The target was a glutaredoxin domain-containing protein from Candidatus Schekmanbacteria.

Target sequence: MNYDGILFLLRNDKKFCPNCEELRSIWLQNNLSKKIEIKHIDWEDRSEVIKALGEKGCPQFQILTDDKIPGIEVKEYNRNRYLTSVYDISLWWNKKYGAPVRASKE

Starting nanobody, numbered sequentially along the chain: QVQLQESGGGLVQAGGSLRLSCAGSGRLSGIFLMAWFRQAPGKEREFVSSISSLGNNTVYRDSVKGRFTIARDNAANAVYLQMNSLKPEDTAVYYCAAWESGSKYLYWGQGTQVTVSS

In silico complex, binder last:
């Protein structure tokens, strides 16, 4: 297993996702490309993320490890564990890798 | 509490270049992303390009990739859009925007007109 998780981000051709770009900044700044795979989702075709995680929003972060981090409410769909808020995703990354946490919850 | 001021717009022939500037002032702590949007008459405002506060994440609308370059000057608290190989389809009012982390606030400048003649 090469990745600890999959980050689903909206491709910014037709719709802009600032939350996605905030997470991409953290991912780049903290050299997470060897730990976290990014998959881009087109605005018109959300089928991959819906099939994996059961809902169409972006960003979403699928957890591939067994880690449990107190204070983070992990969602589940077909045994896939995932997070949907930038705060929770950045907190998970902070506890796992020391990456910065978003300054406040949405 | 954040003020954005665009400049650099104008009239240019197709194939030409313009450089837009966006100067930010006020309480800039917490701004994580700055961007350019544009709006042509009768159309919705559309994303053009963005840059993270560190300058390490740039994003471009596909139709401008290779022609437009976004850059940041941290000392000047400014963001620039270099627009090359301009086409009549690029004619629009260009707006600077900024997002504050943990806030619903999205700040806009007043816009600068870019007109590309064929």
């Amino acid at each position: 297993m090469n990745y600890d998780g999959i980050l689903f981000l909206l491709r910014n051709d037709k719709k802009f996702c600032p939350n996605c770009e905030e997470l991409r900044s953290i991912w780049l700044q903290n050299n997470l490309s060897k730990k976290i795979e990014i998959k881009h989702i087109d605005w018109e075709d959300r089928s991959e993320v819906i099939k994996a995680l059961g809902e169409k929003g972006c960003p979403q972060f699928q957890i591939l490890t067994d880690d449990k981090i107190p204070g983070i409410e992990v969602k589940e769909y077909n045994r896939n564990r995932y997070l949907t808020s930038v705060y929770d995703i950045s907190l998970w990354w902070n506890k796992k890798y020391g990456a910065p946490v978003r300054a406040s919850k949405e | 509490q954040v003020q954005l001021q665009e400049s650099g717009g104008g009239l240019v022939q197709a194939g030409g270049s313009l450089r837009l500037s966006c100067a930010g002032s006020g309480r800039l702590s917490g701004i994580f992303l700055m961007a350019w949007f544009r709006q042509a008459p009768g159309k919705e405002r559309e994303f053009v390009s963005s840059i993270s506060s560190l300058g390490n994440n740039t994003v471009y609308r596909d139709s401008v990739k290779g022609r437009f370059t976004i850059a940041r000057d941290n000392a000047a608290n400014a963001v620039y859009l270099q627009m090359n190989s301009l086409k009549p389809e690029d004619t629009a009012v260009y707006y600077c925007a900024a997002w504050e982390s943990g806030s619903k606030y999205l700040y806009w400048g007043q816009g600068t007109q870019v007109t590309v003649s064929s």

All structures and binding outcomes here were computer predictions, not measurements.

Round 1 changed S to Q at position 50, in the binder's CDR2, where the serine rested against target F16. The substitution was predicted to weaken binding. The variant had no reliable placement on the target, perhaps because a longer polar side chain fitted poorly beside the aromatic ring. The starting design remained the reference.

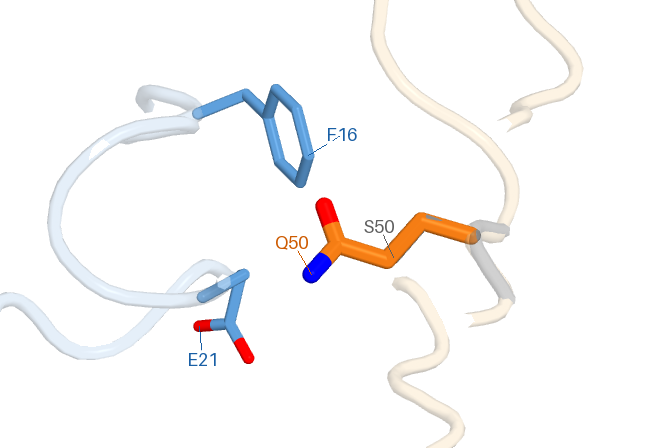
S to Q at position 50, overlaid on the earlier pose near target F16 and E21, with the old side chain gray, the new one orange and target residues blue. Each close-up shows one of several predicted models, with close polar atoms joined by dashes; a bond that most other predictions lack is treated as absent in the text.

Round 2 made two substitutions in CDR3, S to G at position 103 and L to W at position 106. Neither original residue had a consistent contact with the target. The pair came out far ahead in the prediction and became the reference. In a shifted pose, the G103 backbone hydrogen-bonded to target N19, and W106 lay against target F16 and P18. Binder W99 gained packing and a hydrogen bond with N19, and binder S101 bonded to the target's A103 backbone. Binder F32 and L33 left P18, and binder F37 left F16. The large ring probably covered the nonpolar patch well while glycine let the loop settle closer, but their shares could not be separated.

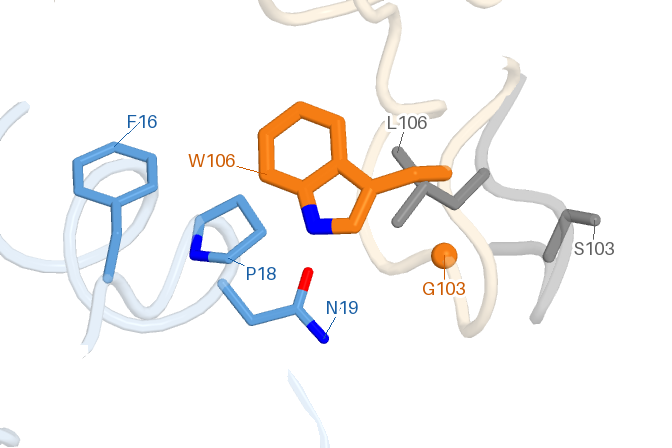
L to W at position 106 and S to G at position 103, with the old binder overlaid on the new pose beside target F16, P18 and N19.

Round 3 replaced S with N at position 101 in CDR3. The serine had hydrogen-bonded to target E22 and the backbone of target A103. Predicted binding weakened sharply. N101 only leaned on A103, and binder G103 lost its bond to target N19. New CDR2 contacts, from L54 to target Q29 and N57 to target E21, did not compensate. The amide apparently could not reproduce the geometry of the short hydroxyl side chain.

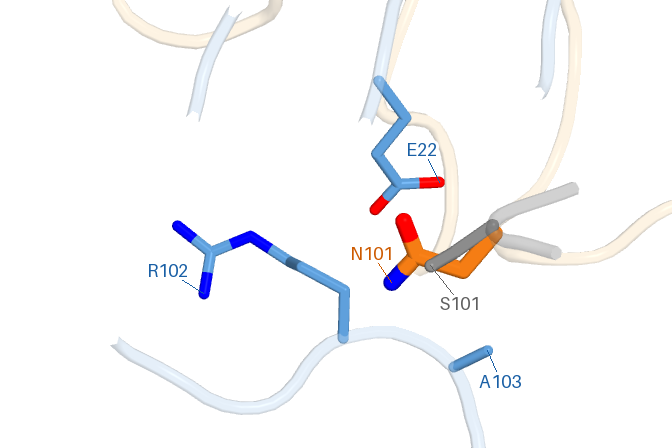
S to N at position 101, with target E22, R102 and A103.

In round 4, W became V at position 99, removing a CDR3 ring that packed against target P18 and N19 and hydrogen-bonded to N19. This was predicted to be very damaging. V99 reached only P18, and the bonds from binder S101 to target A103 and binder G103 to target N19 disappeared. Valine lacks both the reach and the ring NH of tryptophan, which seemed to support the neighbouring loop as well.

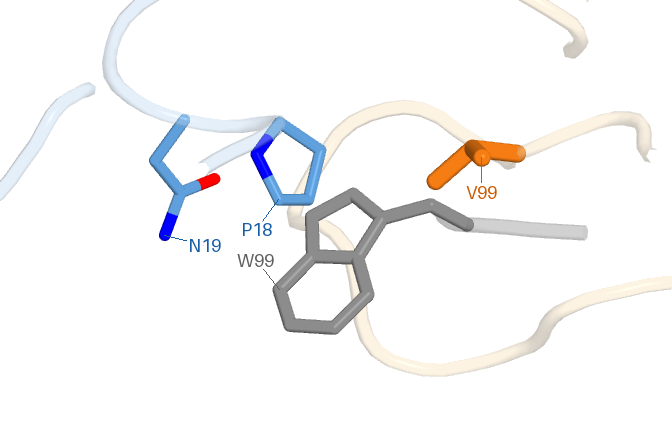
W to V at position 99, with target P18 and N19.

Round 5 combined F to R at position 32, in CDR1, with W to N at position 99. F32 had lain against target E21 and E22, and W99 against target P18 and N19. The variant fell far behind in the prediction, and no dependable pose emerged. Given round 4, losing the tryptophan may have been enough, although the arginine's part was unknown.

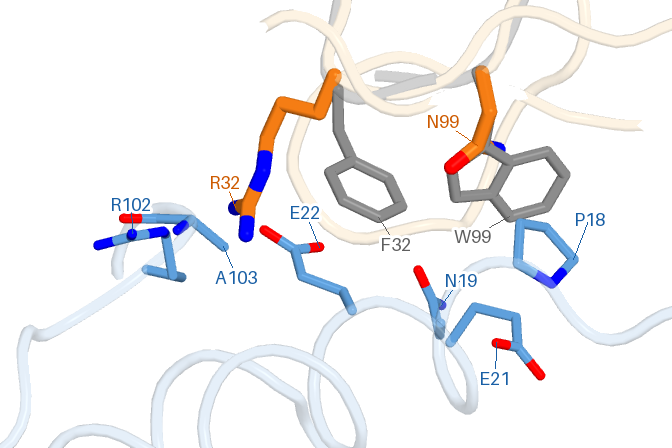
F to R at position 32 and W to N at position 99, overlaid on the earlier pose near target P18, N19, E21 and E22.

Round 6 paired N to S at position 57, in CDR2, with W to F at position 106. N57 had grazed target E21 and S25, while W106 covered target F16 and P18. The pair was predicted to be tolerated, with no clear gain, so the round 2 design stayed the reference. S57 made no lasting contact, and F106 kept the packing on F16 and P18. A smaller aromatic ring appeared sufficient for that patch.

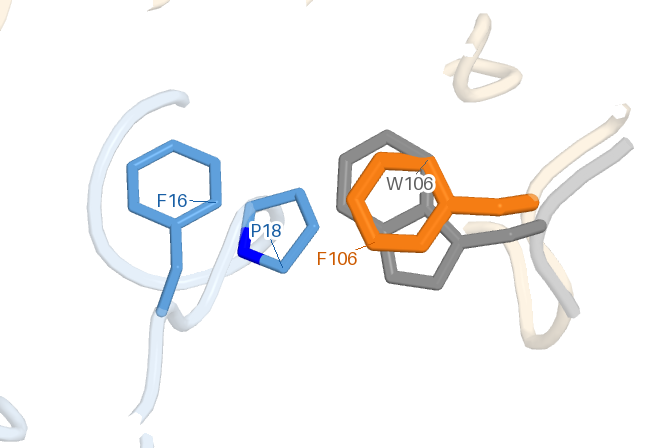
W to F at position 106, with target F16 and P18.

Round 7 tried S to V at position 101, the binder's link to target E22 and the A103 backbone. The prediction put it well behind the reference, without a trustworthy pose. Valine is fairly small, but it is branched and has no hydroxyl, so it probably could not satisfy these polar partners.

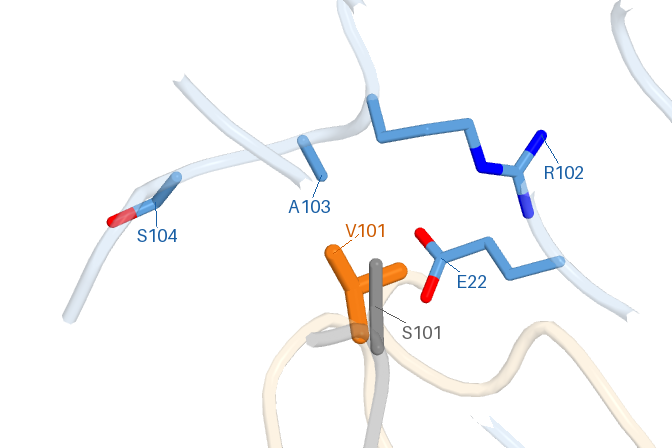
S to V at position 101, with target E22, R102, A103 and S104.

Round 8 shortened L to A at position 33, a CDR1 residue in contact with target F16. The substitution was predicted to weaken binding greatly, and the binder found no convincing placement. A methyl group likely left a gap in the nonpolar surface around F16.

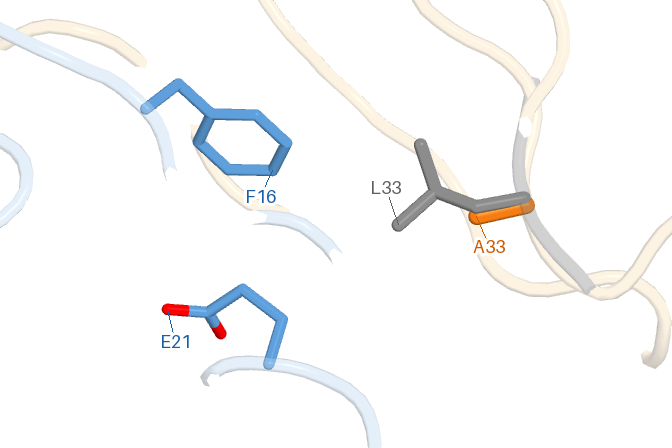
L to A at position 33, overlaid on the earlier pose near target F16 and E21.

In round 9, S became E at position 101, again replacing the hydrogen-bonding partner of target E22 and A103. The predicted effect was severely damaging, and the pose was uncertain. Beyond removing the hydroxyl, the substitution may have brought a negative charge too near E22.

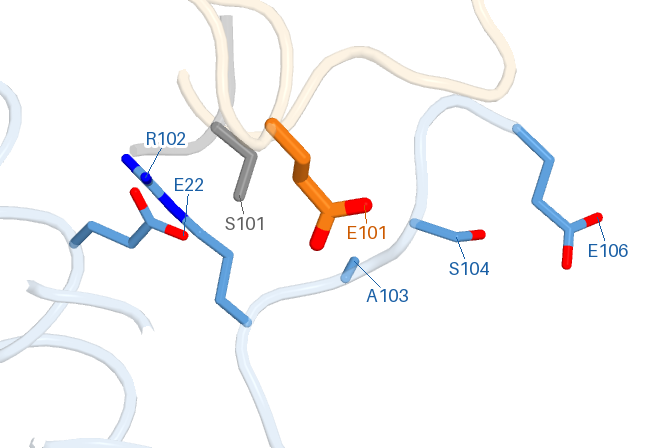
S to E at position 101, with target E22, R102, A103, S104 and E106.

Round 10 joined V to I at position 59, in CDR2, with G to Q at position 103. V59 had touched target F16, and the G103 backbone had bonded to target N19. Together they came out far behind in the prediction. The pose moved, placing I59 against target N12 and E21 and leaving Q103 without a stable partner. Binder W99 lost N19, and binder S101 lost target A103. Either added bulk near F16 or the loss of glycine's flexibility could have displaced CDR3.

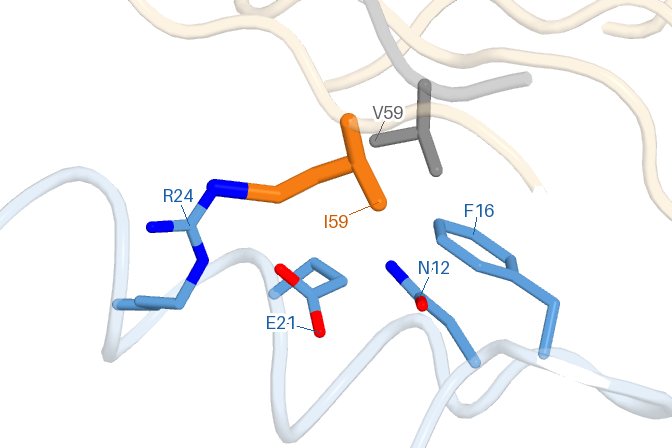
V to I at position 59, with target N12, F16, E21 and R24.

Round 11 introduced F to R at position 32 and G to S at position 102, in CDR3. F32 had packed against target E21 and E22, and the G102 backbone had hydrogen-bonded to E22. A large loss of binding was predicted. R32 lay against E22 without forming a salt bridge, and S102 only brushed target S104. Binder S101 lost its bonds to target E22 and A103, despite new CDR2 bonds to target E21 and S25. The CDR3 turn seemed disturbed, though neither substitution could be blamed alone.

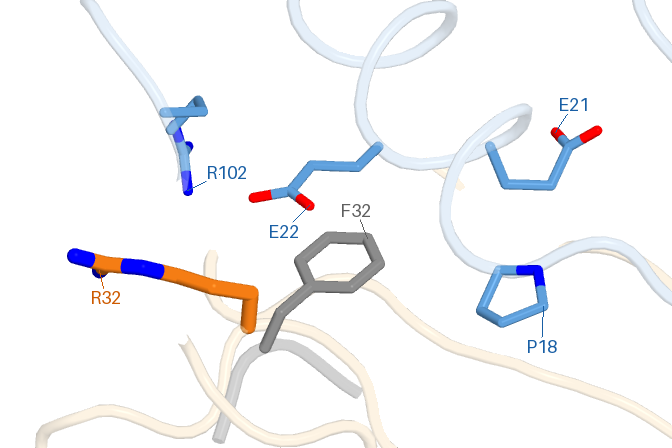
F to R at position 32, with target P18, E21, E22 and R102.

Round 12 changed S to I at position 52, a CDR2 residue with no persistent target contact. This was predicted to strengthen binding, and the variant became the reference, carrying I52 along with G103 and W106. The isoleucine made only glancing contact with target S25 and Q29. It may have added some nonpolar cover along that helix, but such light contact did not fully explain the gain.

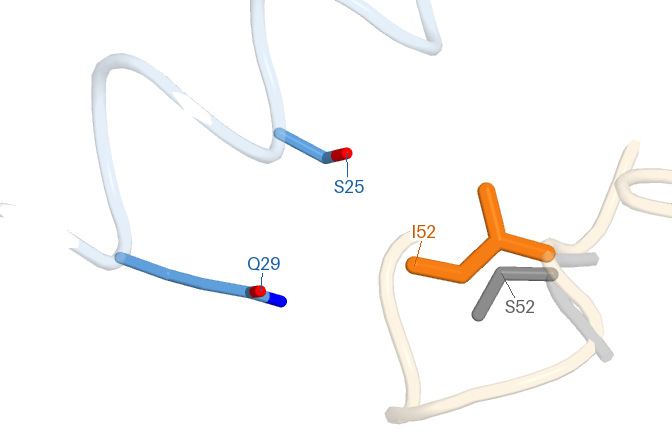
S to I at position 52, with target S25 and Q29.

Round 13 replaced G with R at position 102, whose backbone bonded to target E22. The variant trailed the new reference by a wide margin in the prediction. The arginine rested on target S104, and the backbone bond to E22 was gone. Binder W99 also lost target N19, and binder S101 lost target A103. With this substitution made alone, the result suggested that the turn needed glycine's small size or backbone freedom.

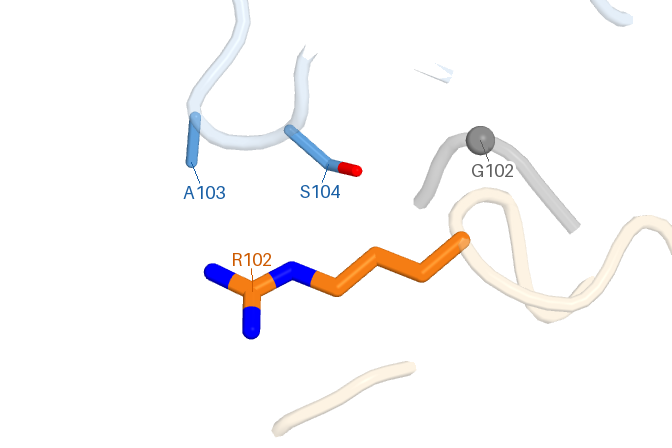
G to R at position 102, with the old binder overlaid on the new pose beside target A103 and S104.

Round 14 made two CDR2 substitutions, S to L at position 53 and G to N at position 55, where neither residue regularly touched the target. Predicted binding was essentially unchanged, and the pair was not carried forward. L53 still had no partner, while N55 hydrogen-bonded to target S25. An exposed bond at the rim may have been worth little more than the bonds to water it replaced.

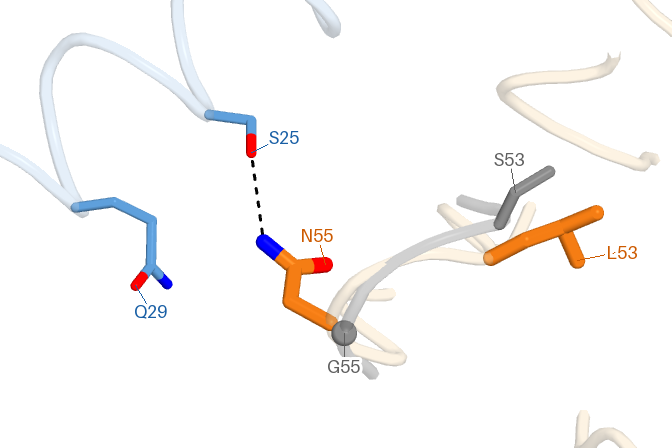
G to N at position 55 and S to L at position 53, with target S25 and Q29.

Round 15 combined F to R at position 32 with S to M at position 101. F32 had lain along target E21 and E22, and S101 had bonded to target E22 and A103. The combination was predicted to be highly damaging. R32 scarcely reached E22. M101 packed against target E22, I26, V86 and R102, and its backbone bonded to R102. This wider contact apparently did not make up for the serine's hydrogen bonds, although the loss of F32 may also have contributed.

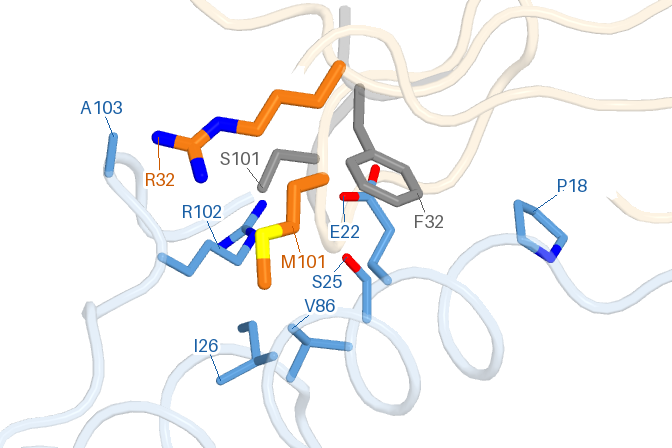
S to M at position 101 and F to R at position 32, with target residues including E22, I26, V86 and R102.

Round 16 changed N to G at position 57 and S to G at position 101. N57 had lightly touched target S25 and L28, while S101 bonded to target E22 and A103. The prediction placed the variant far behind, with no settled pose. Position 57 had accepted serine in round 6, so the missing hydroxyl at 101 was the likelier cause, suggesting that small size alone was not enough there.

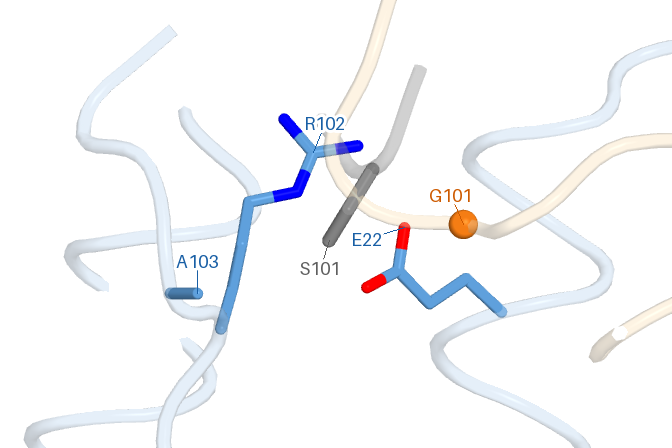
S to G at position 101, with target E22, R102 and A103.

Round 17 paired L to F at position 33 with G to L at position 102. L33 had packed against target F16, and the G102 backbone had bonded to target E22. These substitutions were predicted to weaken binding. F33 spread across target F16, P18, E21 and E22, while L102 only skimmed target A103 and S104. The hydrogen bond from binder W99 to target N19 was lost, as was a salt bridge from binder E44 to target K15. Replacing the glycine plausibly carried a cost, as in round 13, and the value of F33 alone remained unknown.

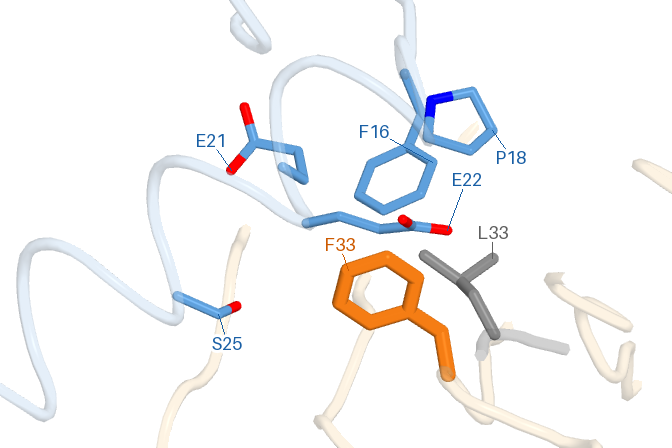
L to F at position 33, with target F16, P18, E21, E22 and S25.

Round 18 exchanged K for R at position 104, a CDR3 residue without a regular target partner. The substitution was predicted to be neutral and was not kept. The arginine formed no lasting contact either, as might be expected when one exposed positive side chain replaces another.

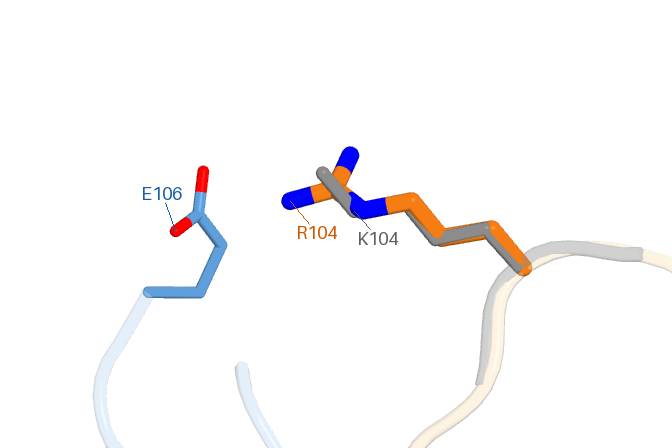
K to R at position 104, with target E106.

Round 19 changed W to I at position 99, where the ring met target P18 and N19 and hydrogen-bonded to N19. Binding was predicted to be much weaker. Like valine, isoleucine kept only P18. The links from binder S101 to target A103, G103 to target N19 and E44 to target K15 also vanished. Nonpolar bulk alone seemed unable to replace the indole ring.

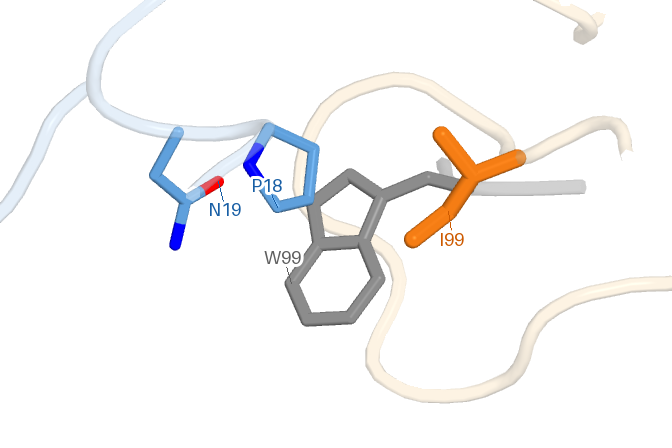
W to I at position 99, with target P18 and N19.

The best design overall was the round 12 reference, with S to I at position 52, S to G at position 103 and L to W at position 106. It came out far ahead of the start in the prediction, with a confidently modelled interface.

Final sequence: QVQLQESGGGLVQAGGSLRLSCAGSGRLSGIFLMAWFRQAPGKEREFVSSIISLGNNTVYRDSVKGRFTIARDNAANAVYLQMNSLKPEDTAVYYCAAWESGGKYWYWGQGTQVTVSS

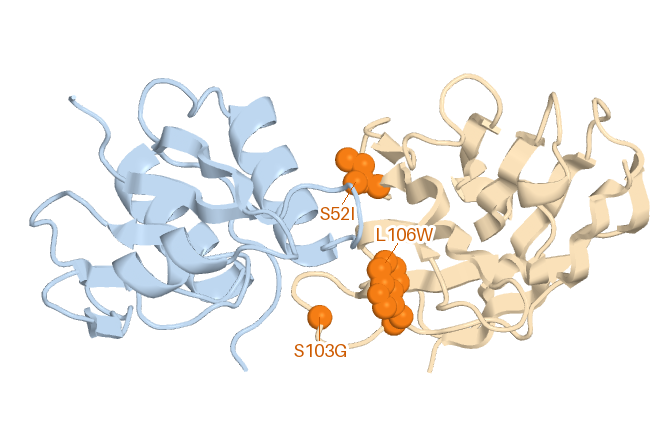
The whole final complex, with the target pale blue, the binder pale orange and the side chains that differ from the start as orange spheres.

Taken together, the predictions favored a binder that enclosed the target's F16 and P18 with mostly nonpolar side chains. Binder L33, F47, S50, V59 and W106 surrounded F16, while W99 and W106 covered P18. Position 106 suited an aromatic ring, either W or F, position 33 needed more bulk than alanine, and position 50 did better with serine than glutamine. Binder F32 lay along target E21 and E22, and framework E44 paired with target K15.

The predictions also favored a precise set of CDR3 hydrogen bonds: W99 and the G103 backbone to target N19, S101 to target E22 and the A103 backbone, and the G102 backbone to E22. That called for tryptophan at 99, serine at 101 and, most likely, glycine at both 102 and 103. Every variant that replaced one of these fell behind, even when it gained contacts elsewhere. Arginine at 32 appeared only in losing pairs and was never tested alone. The CDR2 rim and position 104 were more forgiving, and isoleucine at 52 was the substitution there predicted to be advantageous.